Researcher: The starting design is an antibody Fv: VH: EVQLVESGGGLIQPGGSLRLSCAASGLTIGRYSMSWVRQAPGKGLEWVSVITTPTLIHYADSVKGRFTISRDNSKNTLYLQMNSLRAEDTAVYYCARRKKNIFSWGQGTLVTVSS VL: DIQMTQSPSSLSASVGDRVTITCQASQDIYYYLNWYQQKPGKAPKLLIYDADKLHTGVPSRFSGSGSGTDFTFTISSLQPEDIATYYCQQTAKITITFGQGTRLEIK

Its target is a bacterial MaoC-like domain-containing protein: MKVRDMSQDSPVQMSFDVPRDARYFEDYVPGSCFQFGGVEVHQNEIIEFAAQFDPQPIHLDRDAAESGPFRGIIASGWHTIGLMMRLFVEHYLTSAASMASPGVDEVRWSVPVRPGDQLQVRITITEARPSRTKADRGLVHSFVEAVNQRDEVVASFKAMNIIGKRPSASRQ

A model of the two together, with the target as the first chain:
Amino acid sequence: MKVRDMSQDSPVQMSFDVPRDARYFEDYVPGSCFQFGGVEVHQNEIIEFAAQFDPQPIHLDRDAAESGPFRGIIASGWHTIGLMMRLFVEHYLTSAASMASPGVDEVRWSVPVRPGDQLQVRITITEARPSRTKADRGLVHSFVEAVNQRDEVVASFKAMNIIGKRPSASRQ
Amino acid sequence: EVQLVESGGGLIQPGGSLRLSCAASGLTIGRYSMSWVRQAPGKGLEWVSVITTPTLIHYADSVKGRFTISRDNSKNTLYLQMNSLRAEDTAVYYCARRKKNIFSWGQGTLVTVSS
Amino acid sequence: DIQMTQSPSSLSASVGDRVTITCQASQDIYYYLNWYQQKPGKAPKLLIYDADKLHTGVPSRFSGSGSGTDFTFTISSLQPEDIATYYCQQTAKITITFGQGTRLEIK
């Protein structure tokens, strides 16, 4: 058992009744909203990611970025999505029953992410429905938001995850 | 104990505007998915709108573009701004809080839209 | 959108009778279904959640069953205070929907 620091004024905070290694489809209840602890964004990691995957001057070149529209280096949007996915896996996604993801929808970047920012993820379960063709699994829809230290949503996407049902699920 | 108290209903002419409020106690409103549900006289329950986060908001097609759901976490209050009201918007409006699959309801506030 | 269809629309029964109301969803909603009782001038009162779980303080004569698309609500022995309209509600999505209601009267 863990006790989270309740001094945080988190706007939406629910807890799962079970740890990640004991979660199944039935534990992902529509309407539940979670917020998970964060990650600090580091400039050297911004540059490193961008050099490989998004080599735009606003992500790589300090002088060019200072002269640009954001007045400093900002993280690639794809780097931000990667950090969100890390927190999603570490805190939210079942390690016992995750099967696959058919994709994500409606990726949005709304606030620049800068060196020193602290990101948390806020996750709302928007729908959970059984598979029409396979009785042992269901599809969970999640709205995933990255929130910075100023409580601003910096990025969001809609996630879909195929998750196995509890093997001997009962009504109890 | 959880208590939700709606207010702001009344008589209004078609095309008018009203703002409904739902004051919450015994819960922190910003931690939950919050809904407005309405019931026209003699009719069934109709979901109107839901807010779960400041950016996760949905509306029924019949009110989309005319109604705006919002909340003020510092006042622990949910709002429904209703514009361009029509006779078919006449109903008792309920505030509802979702905690997992259990809903808590307010007492309702009557909105009458009549010429 | 998930459509919820209740049957019957209205029902008359005698005190002591077993009363059954059904609800059908337009798609598989697993067990994400609630049943409510509503008396005139009052807010809906939750009786059953997650298809078959009795909410705190609700008399044991009320029960629910089913999963998938077909659900049943039962009053095992009708009491005079059970005169009300009953609604099913799907909770499989954050955009919830209700059945049209079943009006229950005593003969």
């Amino acid at each position: 058992m863990k006790v989270r620091d309740m001094s945080q004024d988190s706007p939406v905070q629910m807890s799962f009744d079970v740890p990640r290694d004991a979660r199944y489809f039935e534990d992902y209840v529509p309407g539940s909203c979670f917020q998970f602890g964060g990650v600090e964004v580091h400039q050297n990691e911004i540059i490193e990611f961008a050099a490989q995957f998004d080599p735009q001057p606003i992500h790589l070149d300090r002088d060019a970025a200072e002269s640009g529209p954001f007045r400093g280096i900002i993280a690639s949007g794809w780097h931000t999505i990667g950090l969100m996915m890390r927190l999603f896996v570490e805190h939210y996604l079942t390690s016992a029953a995750s099967m696959a993801s058919p994709g994500v929808d409606e990726v949005r970047w709304s606030v620049p992410v800068r060196p020193g920012d602290q990101l948390q993820v806020r996750i709302t379960i928007t729908e959970a429905r059984p598979s029409r063709t396979k009785a042992d699994r269901g599809l969970v829809h999640s709205f995933v938001e990255a929130v910075n230290q100023r409580d601003e949503v910096v990025a969001s996407f809609k996630a879909m995850n195929i998750i196995g049902k509890r093997p001997s699920a009962s009504r109890q | 104990e959880v208590q939700l108290v709606e207010s702001g209903g009344g008589l209004i002419q078609p095309g008018g505007s009203l703002r409904l409020s739902c004051a919450a106690s015994g819960l922190t409103i910003g931690r939950y998915s919050m809904s407005w549900v309405r019931q026209a006289p003699g009719k069934g329950l109709e979901w109107v709108s839901v807010i779960t986060t400041p950016t996760l908001i949905h509306y029924a097609d019949s009110v989309k573009g005319r109604f705006t759901i919002s909340r003020d976490n510092s006042k622990n209050t949910l709002y429904l701004q209703m514009n361009s009201l029509r006779a078919e918007d006449t109903a008792v409006y309920y505030c509802a809080r979702r905690k997992k699959n259990i809903f808590s309801w307010g007492q309702g506030t009557l909105v009458t839209v009549s010429s | 959108d998930i459509q919820m269809t209740q049957s019957p629309s209205s029902l008359s029964a005698s005190v002591g009778d077993r009363v059954t109301i059904t609800c059908q969803a337009s798609q598989d909603i697993y067990y994400y279904l609630n049943w409510y009782q509503q008396k005139p001038g009052k807010a809906p009162k939750l009786l059953i959640y997650d298809a078959d779980k009795l909410h705190t303080g609700v008399p044991s004569r009320f029960s629910g069953s089913g999963s998938g698309t077909d659900f049943t609500f039962t009053i095992s022995s009708l009491q005079p205070e059970d005169i009300a309209t009953y609604y099913c509600q799907q909770t499989a999505k954050i955009t919830i929907t209700f059945g049209q209601g079943t009006r229950l009267e005593i003969k």

How does the antibody sit?

Modeller: CDR-H2 lies against the target's strands around Thr124, Phe143 and Glu145, and CDR-H3 meets Pro30 and Gly31. CDR-L1 covers Phe25, Glu26 and Pro130, while CDR-L3 pairs backbone to backbone with Thr126 and Ala128. Antibody residues are marked VH or VL, the rest are the target's, and numbering is sequential along each chain. All structures and outcomes here are computed, with no experimental confirmation.

Researcher: The first trial combines VH Thr53 to Met, VL Tyr30 to His and VL Tyr32 to Pro. The threonine hydrogen-bonds to Glu145, and the tyrosines contact Glu26 and Pro30, among others. Would dropping it mean missing a better binder?

Modeller: No, predicted binding falls sharply, and no reliable pose emerges. Proline may distort CDR-L1, but the mutations cannot be judged separately.

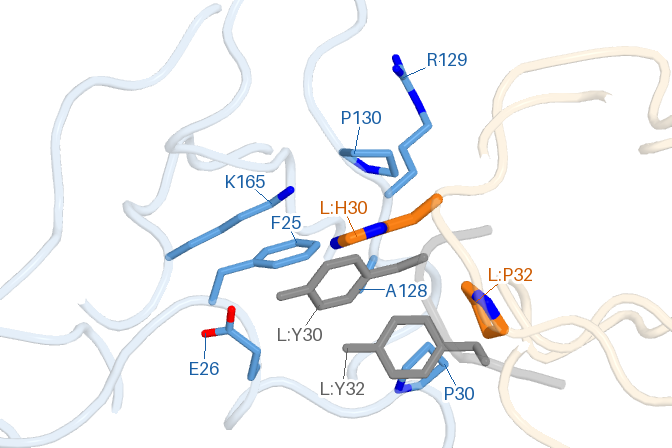
VL Tyr30 to His and VL Tyr32 to Pro near Glu26, Pro30 and Pro130, with old side chains gray, new ones orange and target residues blue. In every panel, a dashed line is a polar contact in that particular model; a bond that most other predictions lack is treated as absent in the text.

Researcher: VH Ser33 grazes Gly31, VL Asp28 rests on Pro130, and VL Tyr31 on Glu26. Would VH Ser33 to Thr, VL Asp28 to Leu and VL Tyr31 to Phe raise or lower binding?

Modeller: Lower it greatly, in the prediction. The threonine hydrogen-bonds to Gly31's backbone, the leucine adds Arg132 and the phenylalanine keeps Glu26, so the contacts don't explain the drop.

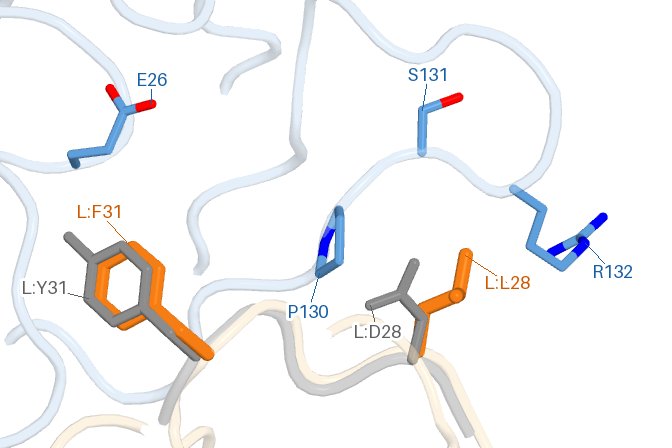
VL Asp28 to Leu and VL Tyr31 to Phe near Glu26, Pro130 and Arg132.

Researcher: VH His58 has no stable contact with the target. Does VH His58 to Leu compromise recognition?

Modeller: No, predicted recognition improves, making this the best design so far. Leucine makes no lasting contact either, so any benefit is presumably indirect.

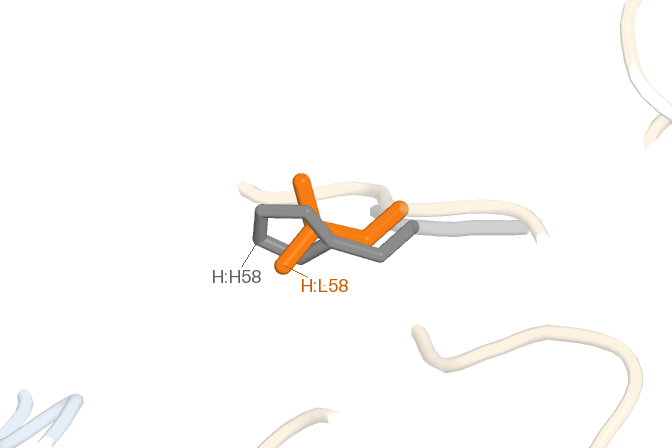
VH His58 to Leu, with no target residue close enough to draw.

Researcher: On that background come VH Arg31 to Glu, VH Thr53 to Ser and VL Asp52 to Gly. The arginine touches Val12, the threonine Arg122 and Glu145, and the aspartate forms a salt bridge with Arg171. Would I miss anything by skipping them?

Modeller: No, modelled binding is about the same, so they are left behind. The salt bridge goes and both new VH residues only brush the target, though new contacts with Gly31 and Arg122 may compensate.

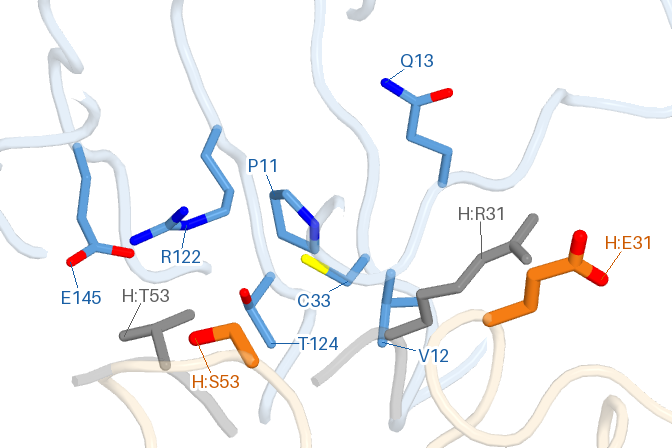
VH Thr53 to Ser and VH Arg31 to Glu near Val12, Arg122 and Glu145.

Researcher: VL Lys93 lies against Glu127. Which way would VL Lys93 to Tyr move binding?

Modeller: Down, by prediction. Tyrosine hydrogen-bonds to Glu127 and reaches Arg129, but VL Gln27 loses its bond to Glu127. A positive charge may suit this acidic neighbor better.

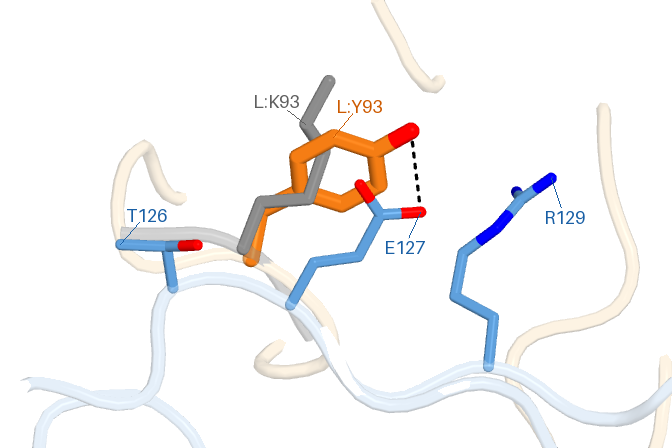
VL Lys93 to Tyr beside Glu127 and Arg129.

Researcher: Does VH Arg31 to Ser, replacing the side chain against Val12, impair recognition?

Modeller: No, computed recognition is essentially unaffected, and arginine stays. Serine still touches Val12 and hydrogen-bonds to its backbone, suggesting that a long side chain is unnecessary.

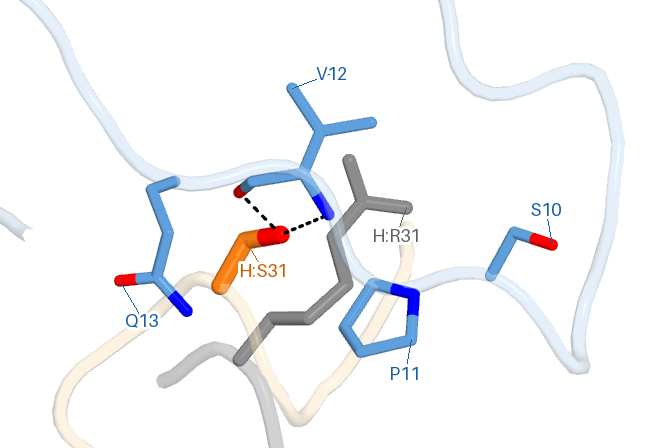
VH Arg31 to Ser beside Pro11 and Val12.

Researcher: In the best design so far, VH Leu56 contacts Thr124 and Phe143, VL Tyr31 Arg171, and VL Tyr32 Pro30. Should I drop VH Leu56 to Val, VL Tyr31 to Asn and VL Tyr32 to Gly from the panel?

Modeller: Yes, predicted binding is far weaker. Valine keeps both partners, but both VL positions disengage, and VH Thr53 loses Arg122 and Glu145. Lost aromatic packing is one possible cause.

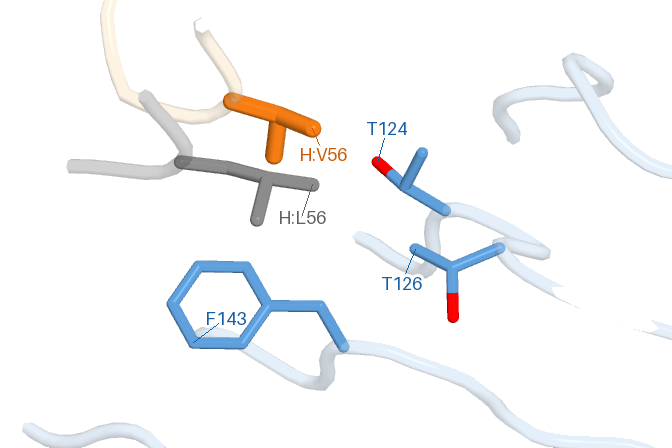
VH Leu56 to Val beside Thr124 and Phe143.

Researcher: Would VH Tyr32 to Asp, VH Leu56 to Ile and VH Arg98 to Tyr raise or lower binding? The tyrosine has no regular partner, the leucine meets Thr124 and Phe143, and the arginine touches Gly31 and hydrogen-bonds to Pro30's backbone.

Modeller: A large fall is expected. Those contacts survive, so they don't account for it. VL Lys53 now sits near Arg171, where like charges may repel.

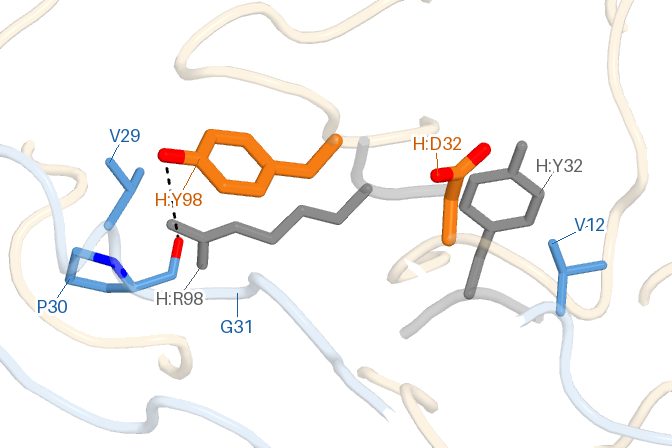
VH Arg98 to Tyr and VH Tyr32 to Asp near Val12, Pro30 and Gly31.

Researcher: VL Ala92 shares a backbone hydrogen bond with Ala128. Does VL Ala92 to Leu compromise recognition?

Modeller: Yes, severely in the prediction, leaving no dependable pose. The closely paired backbones probably leave no room for leucine.

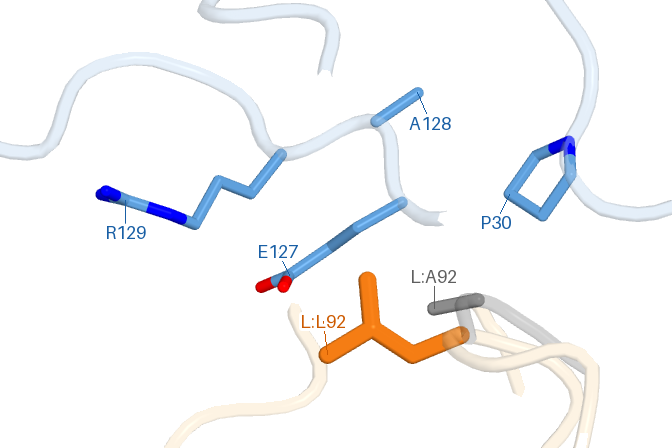
VL Ala92 to Leu near Pro30 and Ala128.

Researcher: VL Lys93 to Ile replaces the lysine against Glu127. Would omitting it cost me a better binder?

Modeller: No, modelled binding declines. Isoleucine still touches Glu127, but VL Gln27 again loses its bond there. That loss or the missing charge could explain both replacements.

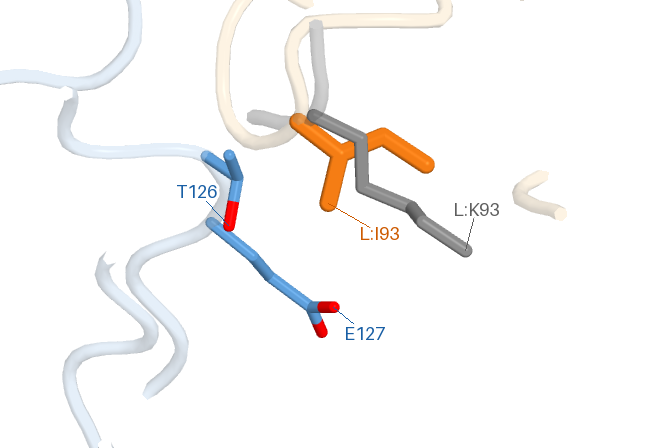
VL Lys93 to Ile beside Thr126 and Glu127.

Researcher: VH Thr55 hydrogen-bonds to Glu145. Would VH Thr55 to Ser strengthen or weaken binding?

Modeller: Neither is expected, so threonine stays. Serine keeps the bond, which suggests that the hydroxyl matters more than the methyl.

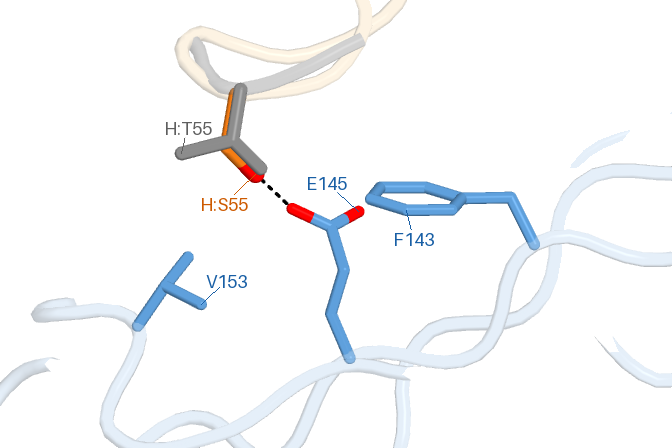
VH Thr55 to Ser near Phe143, Glu145 and Val153.

Researcher: VH Arg31 contacts Val12, while VH Asn101 and VL Thr91 skim Pro30. Do VH Arg31 to Phe, VH Asn101 to Pro and VL Thr91 to Gly harm recognition?

Modeller: Yes, predicted recognition suffers. Phenylalanine settles on Gln13 and Met14, the pose shifts, and CDR-L1 gives up some contacts for others. No single mutation can be blamed.

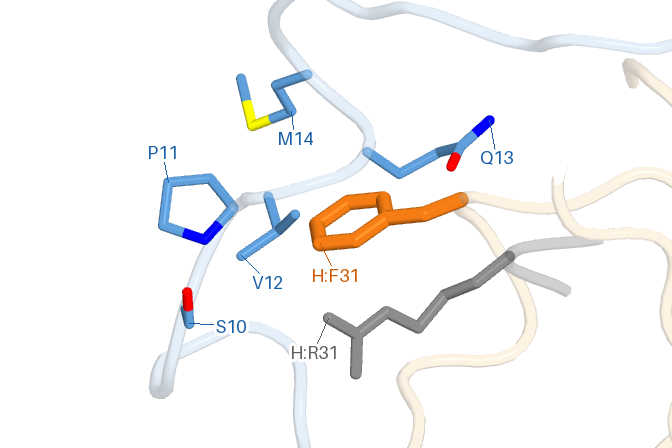
VH Arg31 to Phe near Val12, Gln13 and Met14.

Researcher: VH Ser33 only brushes Gly31. Would leaving out VH Ser33 to Leu mean missing a better binder?

Modeller: Yes, keep it: predicted binding improves, giving the best design so far. Leucine spans Gly31 and Thr124, probably filling space that serine leaves open. VH Thr55 also gains Phe143, and VH Lys100 gains Val29.

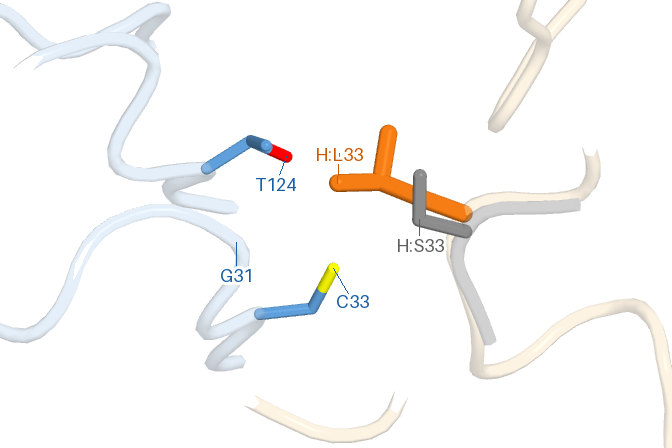
VH Ser33 to Leu near Gly31, Cys33 and Thr124.

Researcher: VH Thr52 now just grazes Cys33 and Thr124. Would VH Thr52 to Ile raise or lower binding?

Modeller: Lower it, by prediction. Isoleucine gains Thr124 while VH Leu33 loses it, so the two may compete for space.

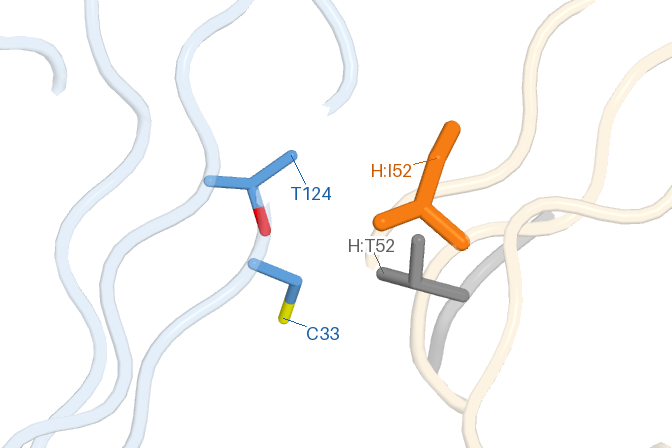
VH Thr52 to Ile beside Cys33 and Thr124.

Researcher: VL Tyr30 nestles among Phe25, Pro130 and Lys165 and hydrogen-bonds to Glu26. Does VL Tyr30 to Arg compromise recognition?

Modeller: Yes, modelled recognition weakens. Arginine keeps only its packing against Glu26 and Pro130, and the pose shifts. Its charge may be unwelcome near Lys165.

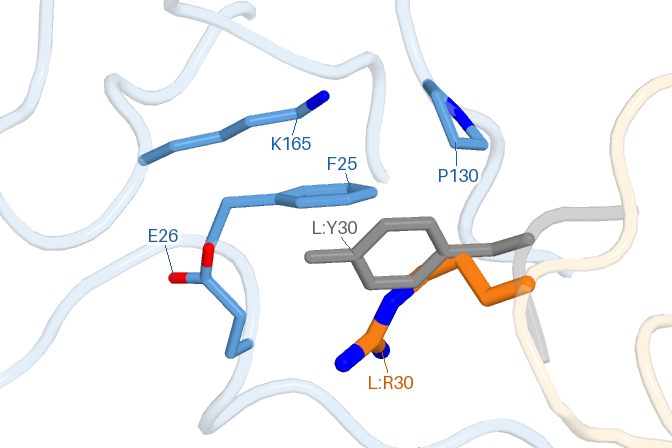
VL Tyr30 to Arg among Phe25, Glu26, Pro130 and Lys165.

Researcher: VH Arg31 now only skims Ser10, Gln13 and Cys33, VH Thr53 contacts Arg122 and Glu145, and VH Asn101 has no consistent partner. Should I drop VH Arg31 to Ser, VH Thr53 to Ser and VH Asn101 to Thr?

Modeller: No, predicted binding rises, and this becomes the best design so far. VH Ser31 touches Pro11 and hydrogen-bonds to Val12's backbone, VH Ser53 keeps the Glu145 bond, VH Thr101 brushes Val29 and Pro30, and VH Leu33 gains Cys33. Smaller side chains may seat better, but both serines appear in earlier neutral trials, so the credit stays with the combination.

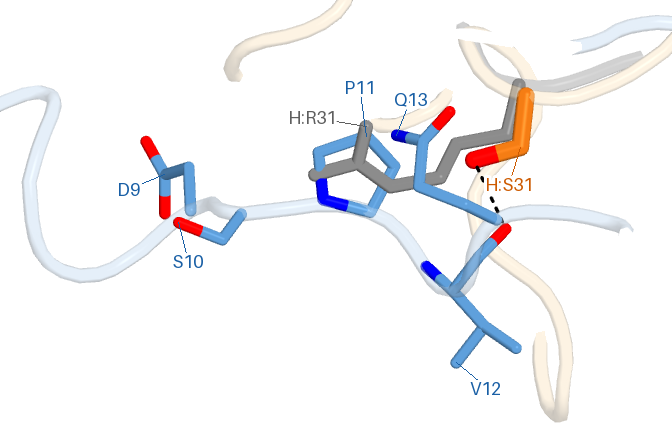
VH Arg31 to Ser near Ser10, Pro11 and Val12.

Researcher: VL Tyr30 still meets Phe25, Glu26, Pro130 and Lys165. Would VL Tyr30 to Leu raise or lower binding?

Modeller: Neither, in the prediction, so tyrosine stays. Leucine retains only Pro130, which suggests that arginine's penalty involves more than losing the ring.

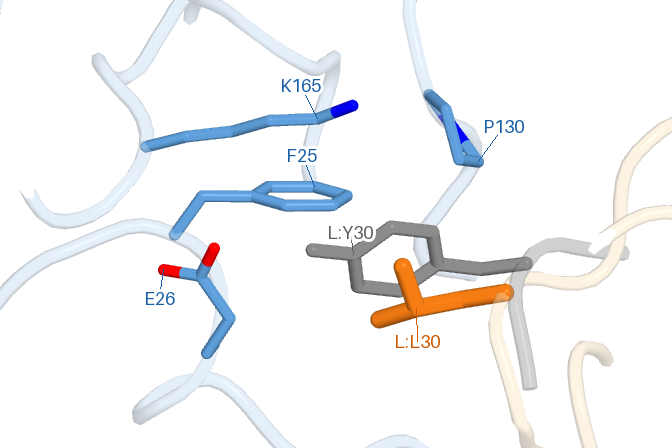
VL Tyr30 to Leu among Phe25, Glu26, Pro130 and Lys165.

Researcher: Which design is best overall?

Modeller: The one carrying Arg31 to Ser, Ser33 to Leu, Thr53 to Ser, His58 to Leu and Asn101 to Thr, all in VH. Its interface is confidently modelled, and it is predicted to bind far better than the start: VH: EVQLVESGGGLIQPGGSLRLSCAASGLTIGSYLMSWVRQAPGKGLEWVSVITSPTLILYADSVKGRFTISRDNSKNTLYLQMNSLRAEDTAVYYCARRKKTIFSWGQGTLVTVSS VL: DIQMTQSPSSLSASVGDRVTITCQASQDIYYYLNWYQQKPGKAPKLLIYDADKLHTGVPSRFSGSGSGTDFTFTISSLQPEDIATYYCQQTAKITITFGQGTRLEIK

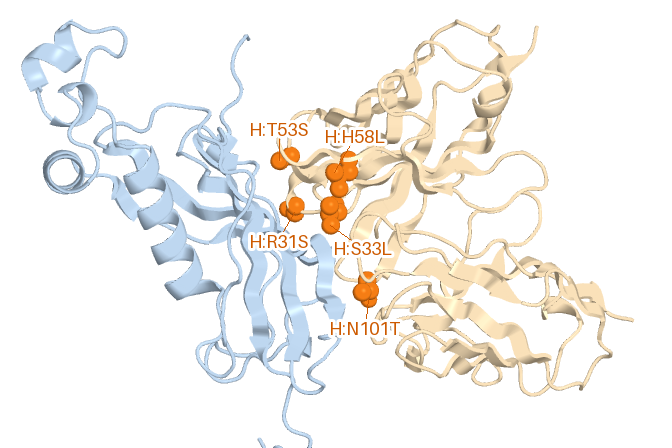
The final complex, with the target pale blue, the binder pale orange and the changed side chains as orange spheres.

Researcher: What does this target want from a binder?

Modeller: The predictions favor hydrophobic packing around Gly31, Thr124 and Phe143 from VH Leu33 and VH Leu56, with small hydroxyl side chains at VH positions 53 and 55 for Glu145. VH Arg98 holds Pro30's backbone, VL Tyr32 lies against that proline, and VH Leu58 helps without steady contact. CDR-L3 does best with its backbone paired to Thr126 and Ala128, a small VL Ala92, and VL Lys93 beside Glu127.

They disfavor added bulk at VL position 92 or at VH position 52 alongside VH Leu33, hydrophobic or aromatic replacements for VL Lys93, and arginine at VL position 30, where tyrosine or leucine serves.